The target is a transcriptional regulator of the XRE family. Its binding site is a mostly helical surface near the C-terminus, where a hydrophobic patch lies beside charged side chains.

Target sequence: MELGERIKVIRVSLGETMEQFGQRFNTSKGTVNNWEKGRNAPNKANLKKIADLSDNPMEFIALYLTRV

Starting design, a 93-residue minibinder: SALKKSVNLDNPGPVLKKLKGMAKGFKKEVKKAKKKHSASALNLIKLLIQHIDAATAAAKAAKTKKEKEAVKKKTEKLVDLIGLLPEWIKADQ

Here is the predicted structure of the unmutated complex.
Amino acid sequence: MELGERIKVIRVSLGETMEQFGQRFNTSKGTVNNWEKGRNAPNKANLKKIADLSDNPMEFIALYLTRV
Amino acid sequence: SALKKSVNLDNPGPVLKKLKGMAKGFKKEVKKAKKKHSASALNLIKLLIQHIDAATAAAKAAKTKKEKEAVKKKTEKLVDLIGLLPEWIKADQ
Repeated sequence: MELGERIKVIRVSLGETMEQFGQRFNTSKGTVNNWEKGRNAPNKANLKKIADLSDNPMEFIALYLTRV
Repeated sequence: SALKKSVNLDNPGPVLKKLKGMAKGFKKEVKKAKKKHSASALNLIKLLIQHIDAATAAAKAAKTKKEKEAVKKKTEKLVDLIGLLPEWIKADQ
């Protein structure tokens, strides 16, 4: 599973739109869409926040590391 | 964190060596604990060691200012991620 696909799974599991999810990071739905499609990676602060929202933060960070 | 405050990123070799030692220690801890996410933790630690080794090689090869800055940024990222491992490993109780 790619990092962006995992981010979408987390957002959907929270029952949130891209706009609602983006509000957690003071960012736009466009930025969330770019993360989910794999166009951009979250920055350090947002990466930790997203990992902590997941059920397995260390698996999430492993996906991030395999991307780079 | 205490690790981040104590590192000299302008000299990344010693920092990277310290990070590798810490990662090996966490690996031993996780293997003994056998918790819910131990397989994920071991995989993450293996990936972190691979990135540490790559950064170590890059630090030895870096000649230009741009190359040295890239190693510094990569080393800082690895410091941050290694520093978060205790929190995530402990939470896997």

All structures and binding changes here are computed predictions, not laboratory measurements.

Initially, binder helix 3 lays A41, L44, L47, L48 and H51 across a patch that includes target M58, I61, A62 and L65. On binder helix 4, W88 contacts target P57, M58 and I61, while D80 and E87 pair with target K44 and K48. Each mutant is made from the running best, and only improvements are carried forward.

## Mutant 1: E87->D

E87->D is predicted to underperform the starting design. The shorter helix 4 side chain loses its salt bridge to target K48, perhaps leaving an uncompensated negative charge in the vicinity of target D52.

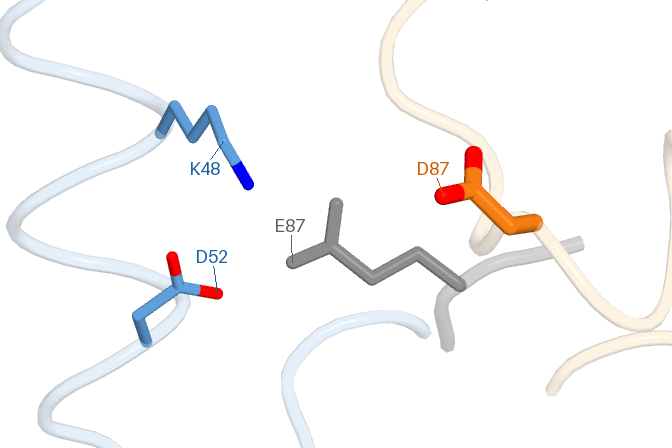
E87->D beside target K48 and D52, with the old side chain gray, the new one orange and target residues blue. These views use one predicted model apiece and draw its polar contacts as dashes; the text counts only contacts that most of the models share.

## Mutant 2: L47->F

With L47->F, modelled engagement of the target wanes sharply. The binder's helix 3 leucine rests against target A62, L65 and T66, whereas phenylalanine meets M58 in a shifted pose. The ring is probably too bulky for the original fit.

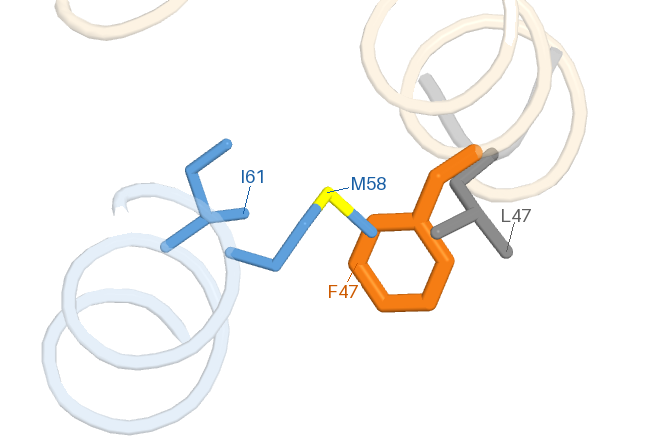
L47->F with target M58 and I61, the old binder overlaid on the new pose.

## Mutant 3: L47->Q

Predicted affinity for the L47->Q mutant goes down. Glutamine keeps contact with target A62 and L65 and hydrogen-bonds to the A62 backbone, but loses T66. The bond may not repay the cost of burying a polar amide.

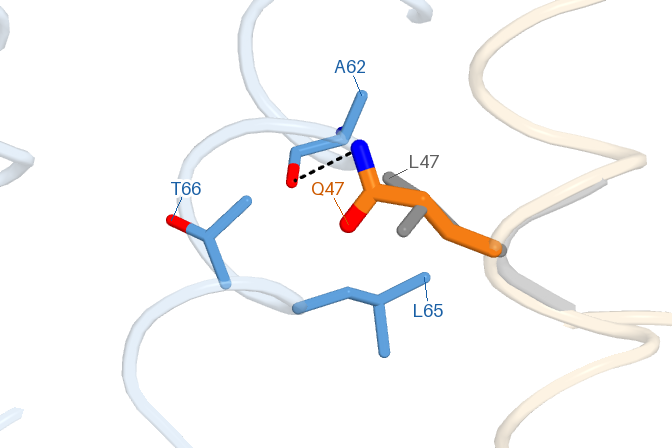
L47->Q with target A62, L65 and T66.

## Mutant 4: K77->D

K77->D is predicted to outperform the running best and is carried forward. On helix 4, a lysine that only grazes target Y64 becomes an aspartate bridging to target K44. Reversing the charge plausibly complements this basic edge of the site.

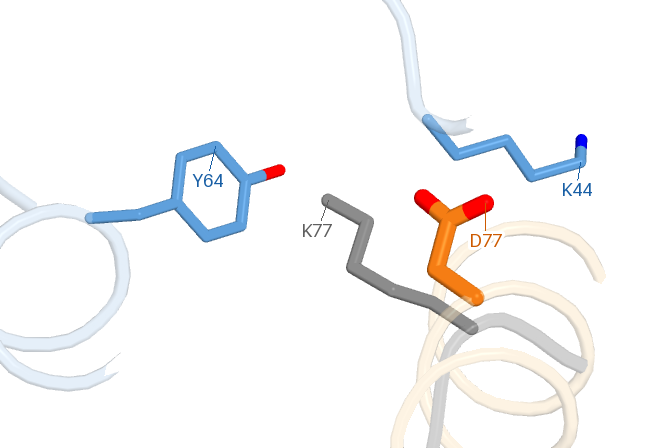
K77->D with target K44 and Y64.

## Mutant 5: L81->E

Computed engagement weakens with L81->E. The helix 4 leucine sits against target Y64 and L65, which glutamate hardly reaches. A carboxylate likely suits these hydrophobic neighbours poorly.

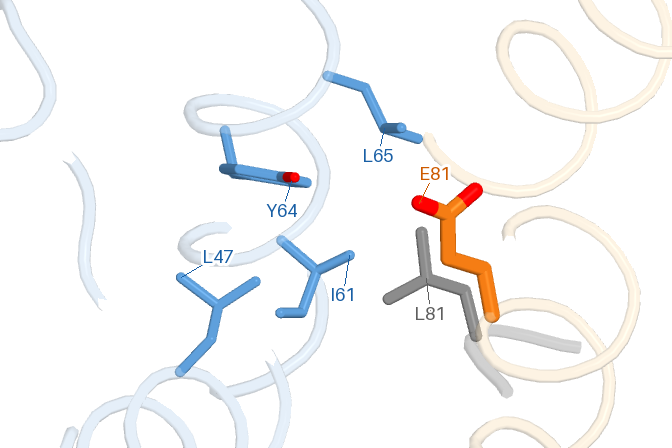
L81->E with target L47, I61, Y64 and L65.

## Mutant 6: L84->W

Predicted affinity goes up with L84->W, which joins the running best. Leucine at this helix 4 position contacts only target K48, while tryptophan spans target K44, L47, K48 and I61. Its broad ring appears to cover both hydrophobic residues and the aliphatic stems of the lysines.

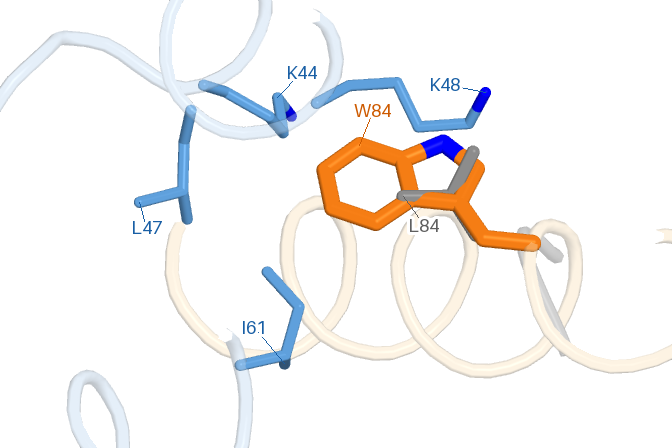
L84->W with target K44, L47, K48 and I61.

## Mutant 7: E76->D

E76->D is expected to roughly match the running best. Aspartate turns a marginal helix 4 contact with target K44 into a salt bridge. Binder D77 and D80 already pair with that lysine, so a third partner may add little.

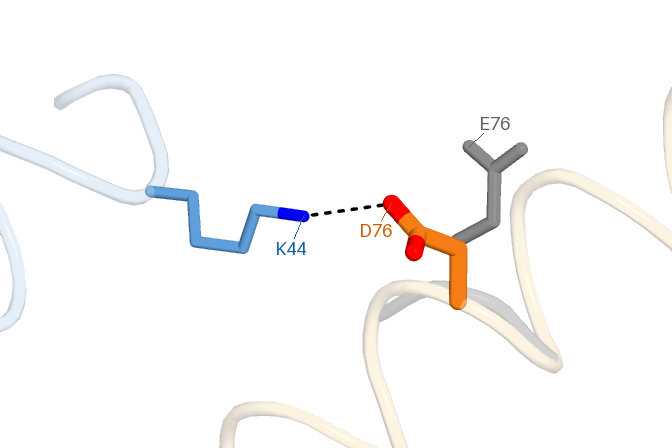
E76->D with target K44.

## Mutant 8: L44->V

Modelled engagement persists essentially unchanged with L44->V. The smaller helix 3 residue retains target M58 and I61 and adds A62, suggesting that leucine's full length is unnecessary.

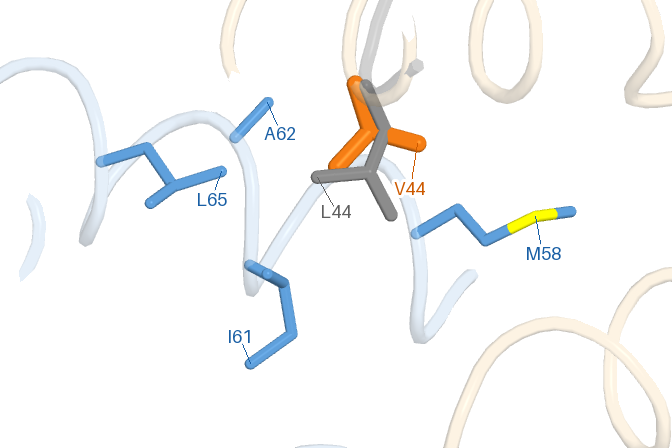
L44->V with target M58, I61, A62 and L65.

## Mutant 9: H37->M

Predicted affinity stays about the same with H37->M. The loop histidine touches and hydrogen-bonds to target N56, whereas methionine finds no stable partner. That bond therefore seems dispensable.

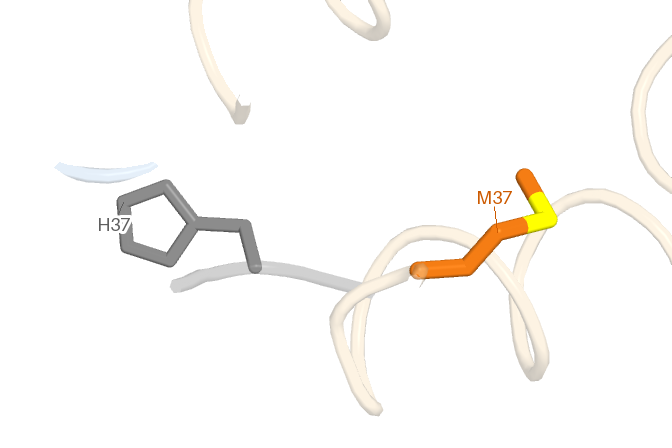
H37->M, with the old binder overlaid on the new pose and no target residue close enough to draw.

## Mutant 10: L44->Y

L44->Y is predicted to perform on a par with the running best. Tyrosine preserves the contacts with target M58 and I61 and extends to L65. This position apparently accepts both smaller and larger side chains.

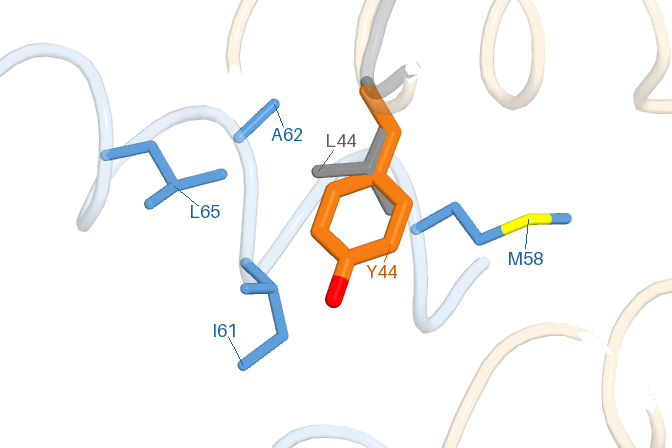
L44->Y with target M58, I61, A62 and L65.

## Mutant 11: L81->I

Computed engagement holds steady with L81->I. In the running best, leucine only brushes target I61 and L65, while isoleucine settles against Y64. Hydrophobic character may matter more here than exact shape.

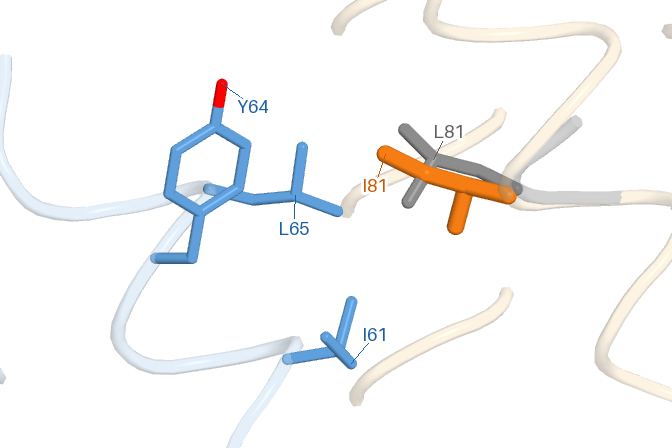
L81->I with target I61, Y64 and L65.

## Mutant 12: L44->I/H51->F

Predicted affinity for L44->I/H51->F falls steeply. On helix 3, isoleucine retains target M58 and I61, and phenylalanine still contacts target L65 but cannot hydrogen-bond to its backbone. Binder H37 and S40 also lose their bonds to target N56. These losses may add up, but neither substitution can be blamed alone.

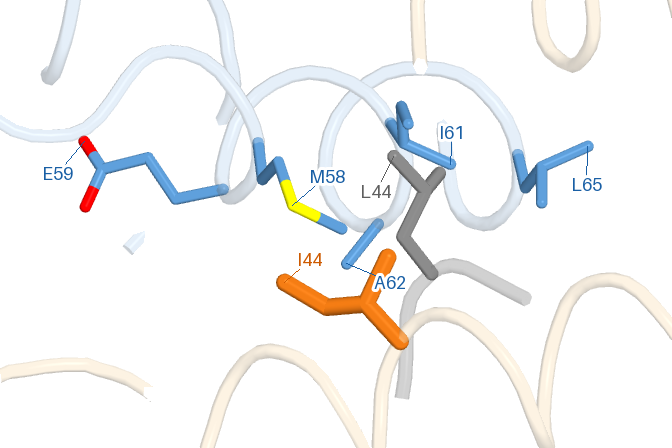
L44->I with target M58, E59, I61, A62 and L65.

## Mutant 13: K35->M/E87->K

K35->M/E87->K is predicted to surpass the running best, and both substitutions are kept. Binder loop position 35, previously without a stable contact, now skims target M58. Binder K87 gives up the salt bridge to target K48 but removes a negative charge near target D52. Reduced repulsion could help, as could a new contact between binder D92 and target M58, though the contributions are not separated.

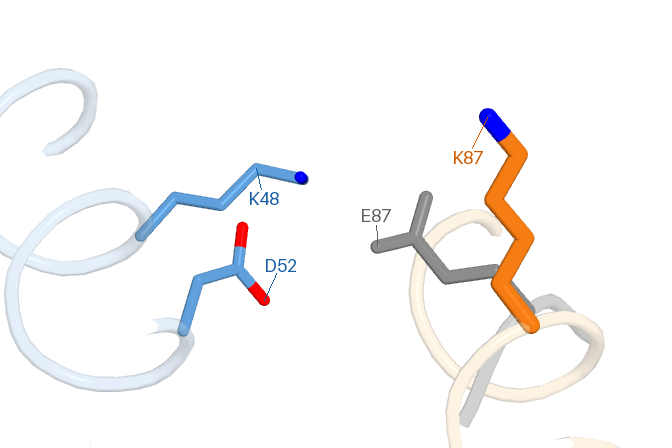
E87->K with target K48 and D52.

## Mutant 14: L85->M

Modelled engagement is little altered by L85->M. Methionine on helix 4 lies against target M58, which leucine scarcely reaches, but the closer contact brings no evident gain.

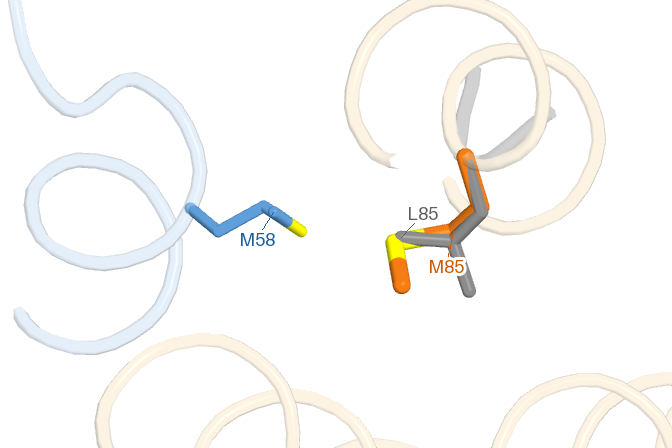
L85->M with target M58.

## Mutant 15: H51->F

Predicted affinity remains about level with H51->F alone. The ring stays on target L65 while losing the backbone hydrogen bond and the contact with V68. The steep drop in mutant 12 may thus involve L44->I or the combination, although the running best has changed since then.

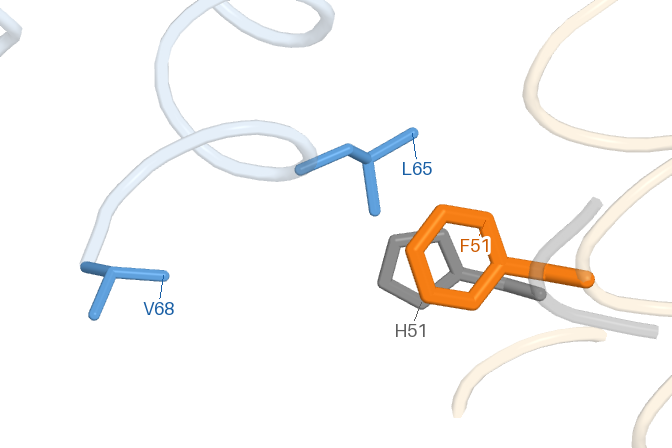
H51->F with target L65 and V68.

## Mutant 16: L47->A/L81->M

L47->A/L81->M is expected to roughly equal the running best. Alanine keeps target L65 but loses A62, while methionine replaces glancing contacts with firmer ones on target Y64 and L65. Each may be tolerated, or one may offset the other.

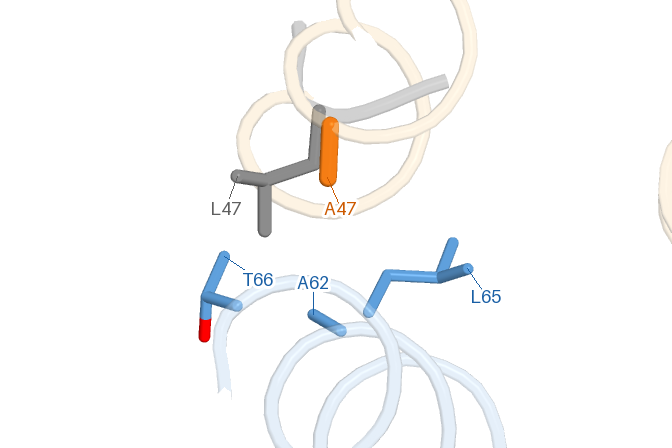
L47->A with target A62, L65 and T66.

## Mutant 17: H37->N

Computed engagement remains much the same with H37->N. Asparagine rests on target N56 as histidine does, consistent with a permissive loop position.

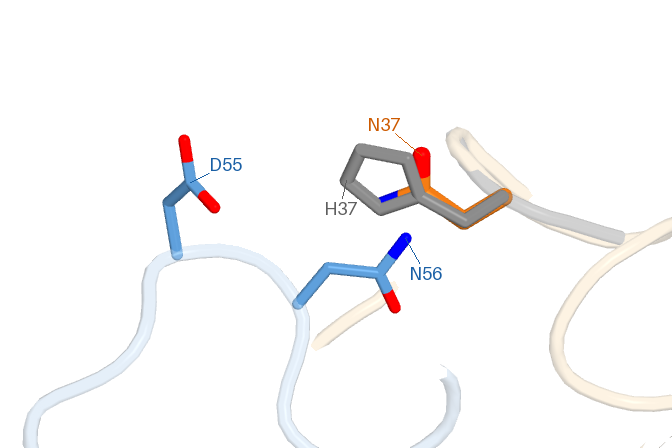
H37->N with target D55 and N56.

## Mutant 18: L48->V/W84->V

Predicted affinity declines with L48->V/W84->V. Binder position 48, on helix 3, nearly loses target L65, and position 84 exchanges contacts with target K44, K48 and I61 for a faint touch on K48. Reduced packing probably outweighs a new salt bridge from binder K87 to target D52, although each valine's share is unknown.

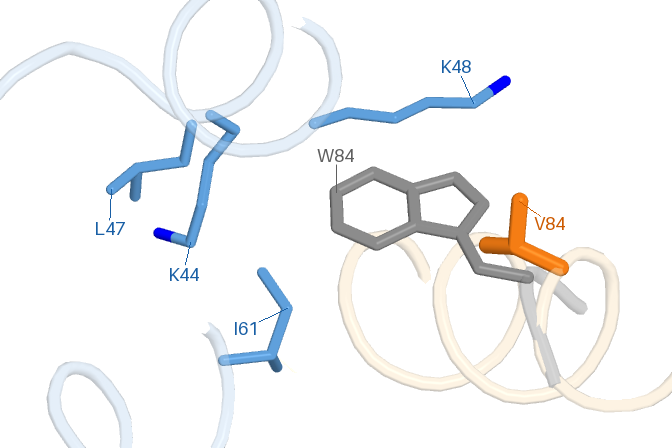
W84->V with target K44, L47, K48 and I61.

## Mutant 19: H51->R

H51->R is predicted to perform about as well as the running best. Arginine loses target V68 but retains both the packing and the backbone hydrogen bond at L65, apparently filling much the same role as histidine.

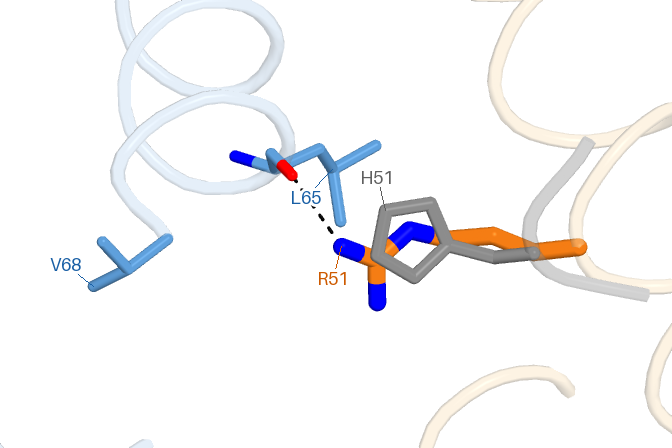
H51->R with target L65 and V68.

## Final design

The best design overall is mutant 13, which carries K35->M/K77->D/L84->W/E87->K. It is predicted to bind far better than the starting design, and its interface is modelled with confidence.

Final sequence: SALKKSVNLDNPGPVLKKLKGMAKGFKKEVKKAKMKHSASALNLIKLLIQHIDAATAAAKAAKTKKEKEAVKKKTEDLVDLIGWLPKWIKADQ

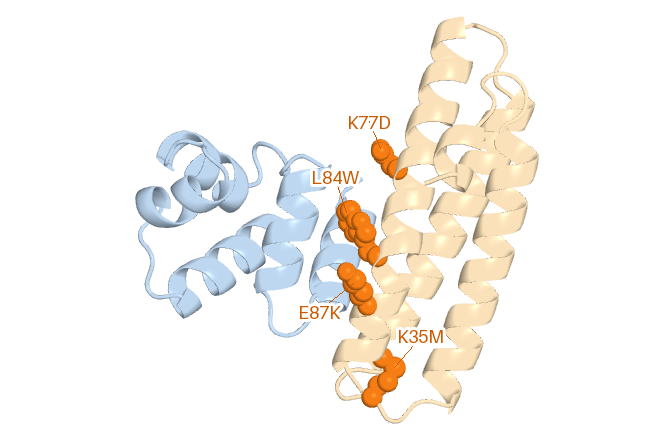
The final complex, with the target pale blue, the binder pale orange and side chains that differ from the start as orange spheres.

## What the target wants from a binder

The predictions favor two helices that cover target M58, I61, A62 and L65 with hydrophobic side chains. On binder helix 3, A41, L44, L47, L48 and H51 carry this surface. Position 47 suits leucine, position 44 also accepts valine or tyrosine, and position 51 tolerates phenylalanine or arginine as single substitutions. Loop position 37 is permissive.

On binder helix 4, the predictions favor a large aromatic residue at 84, alongside W88, which makes broad contacts but is not varied. They also favor a nonpolar residue at 81 and an acid at 77, joining D80 opposite target K44. Lysine at binder 87 is supported only together with methionine at 35.

Binder changes to avoid, according to the predictions, are phenylalanine or glutamine at 47, glutamate at 81, aspartate at 87, the L44->I/H51->F pair, and shrinking positions 48 and 84 together.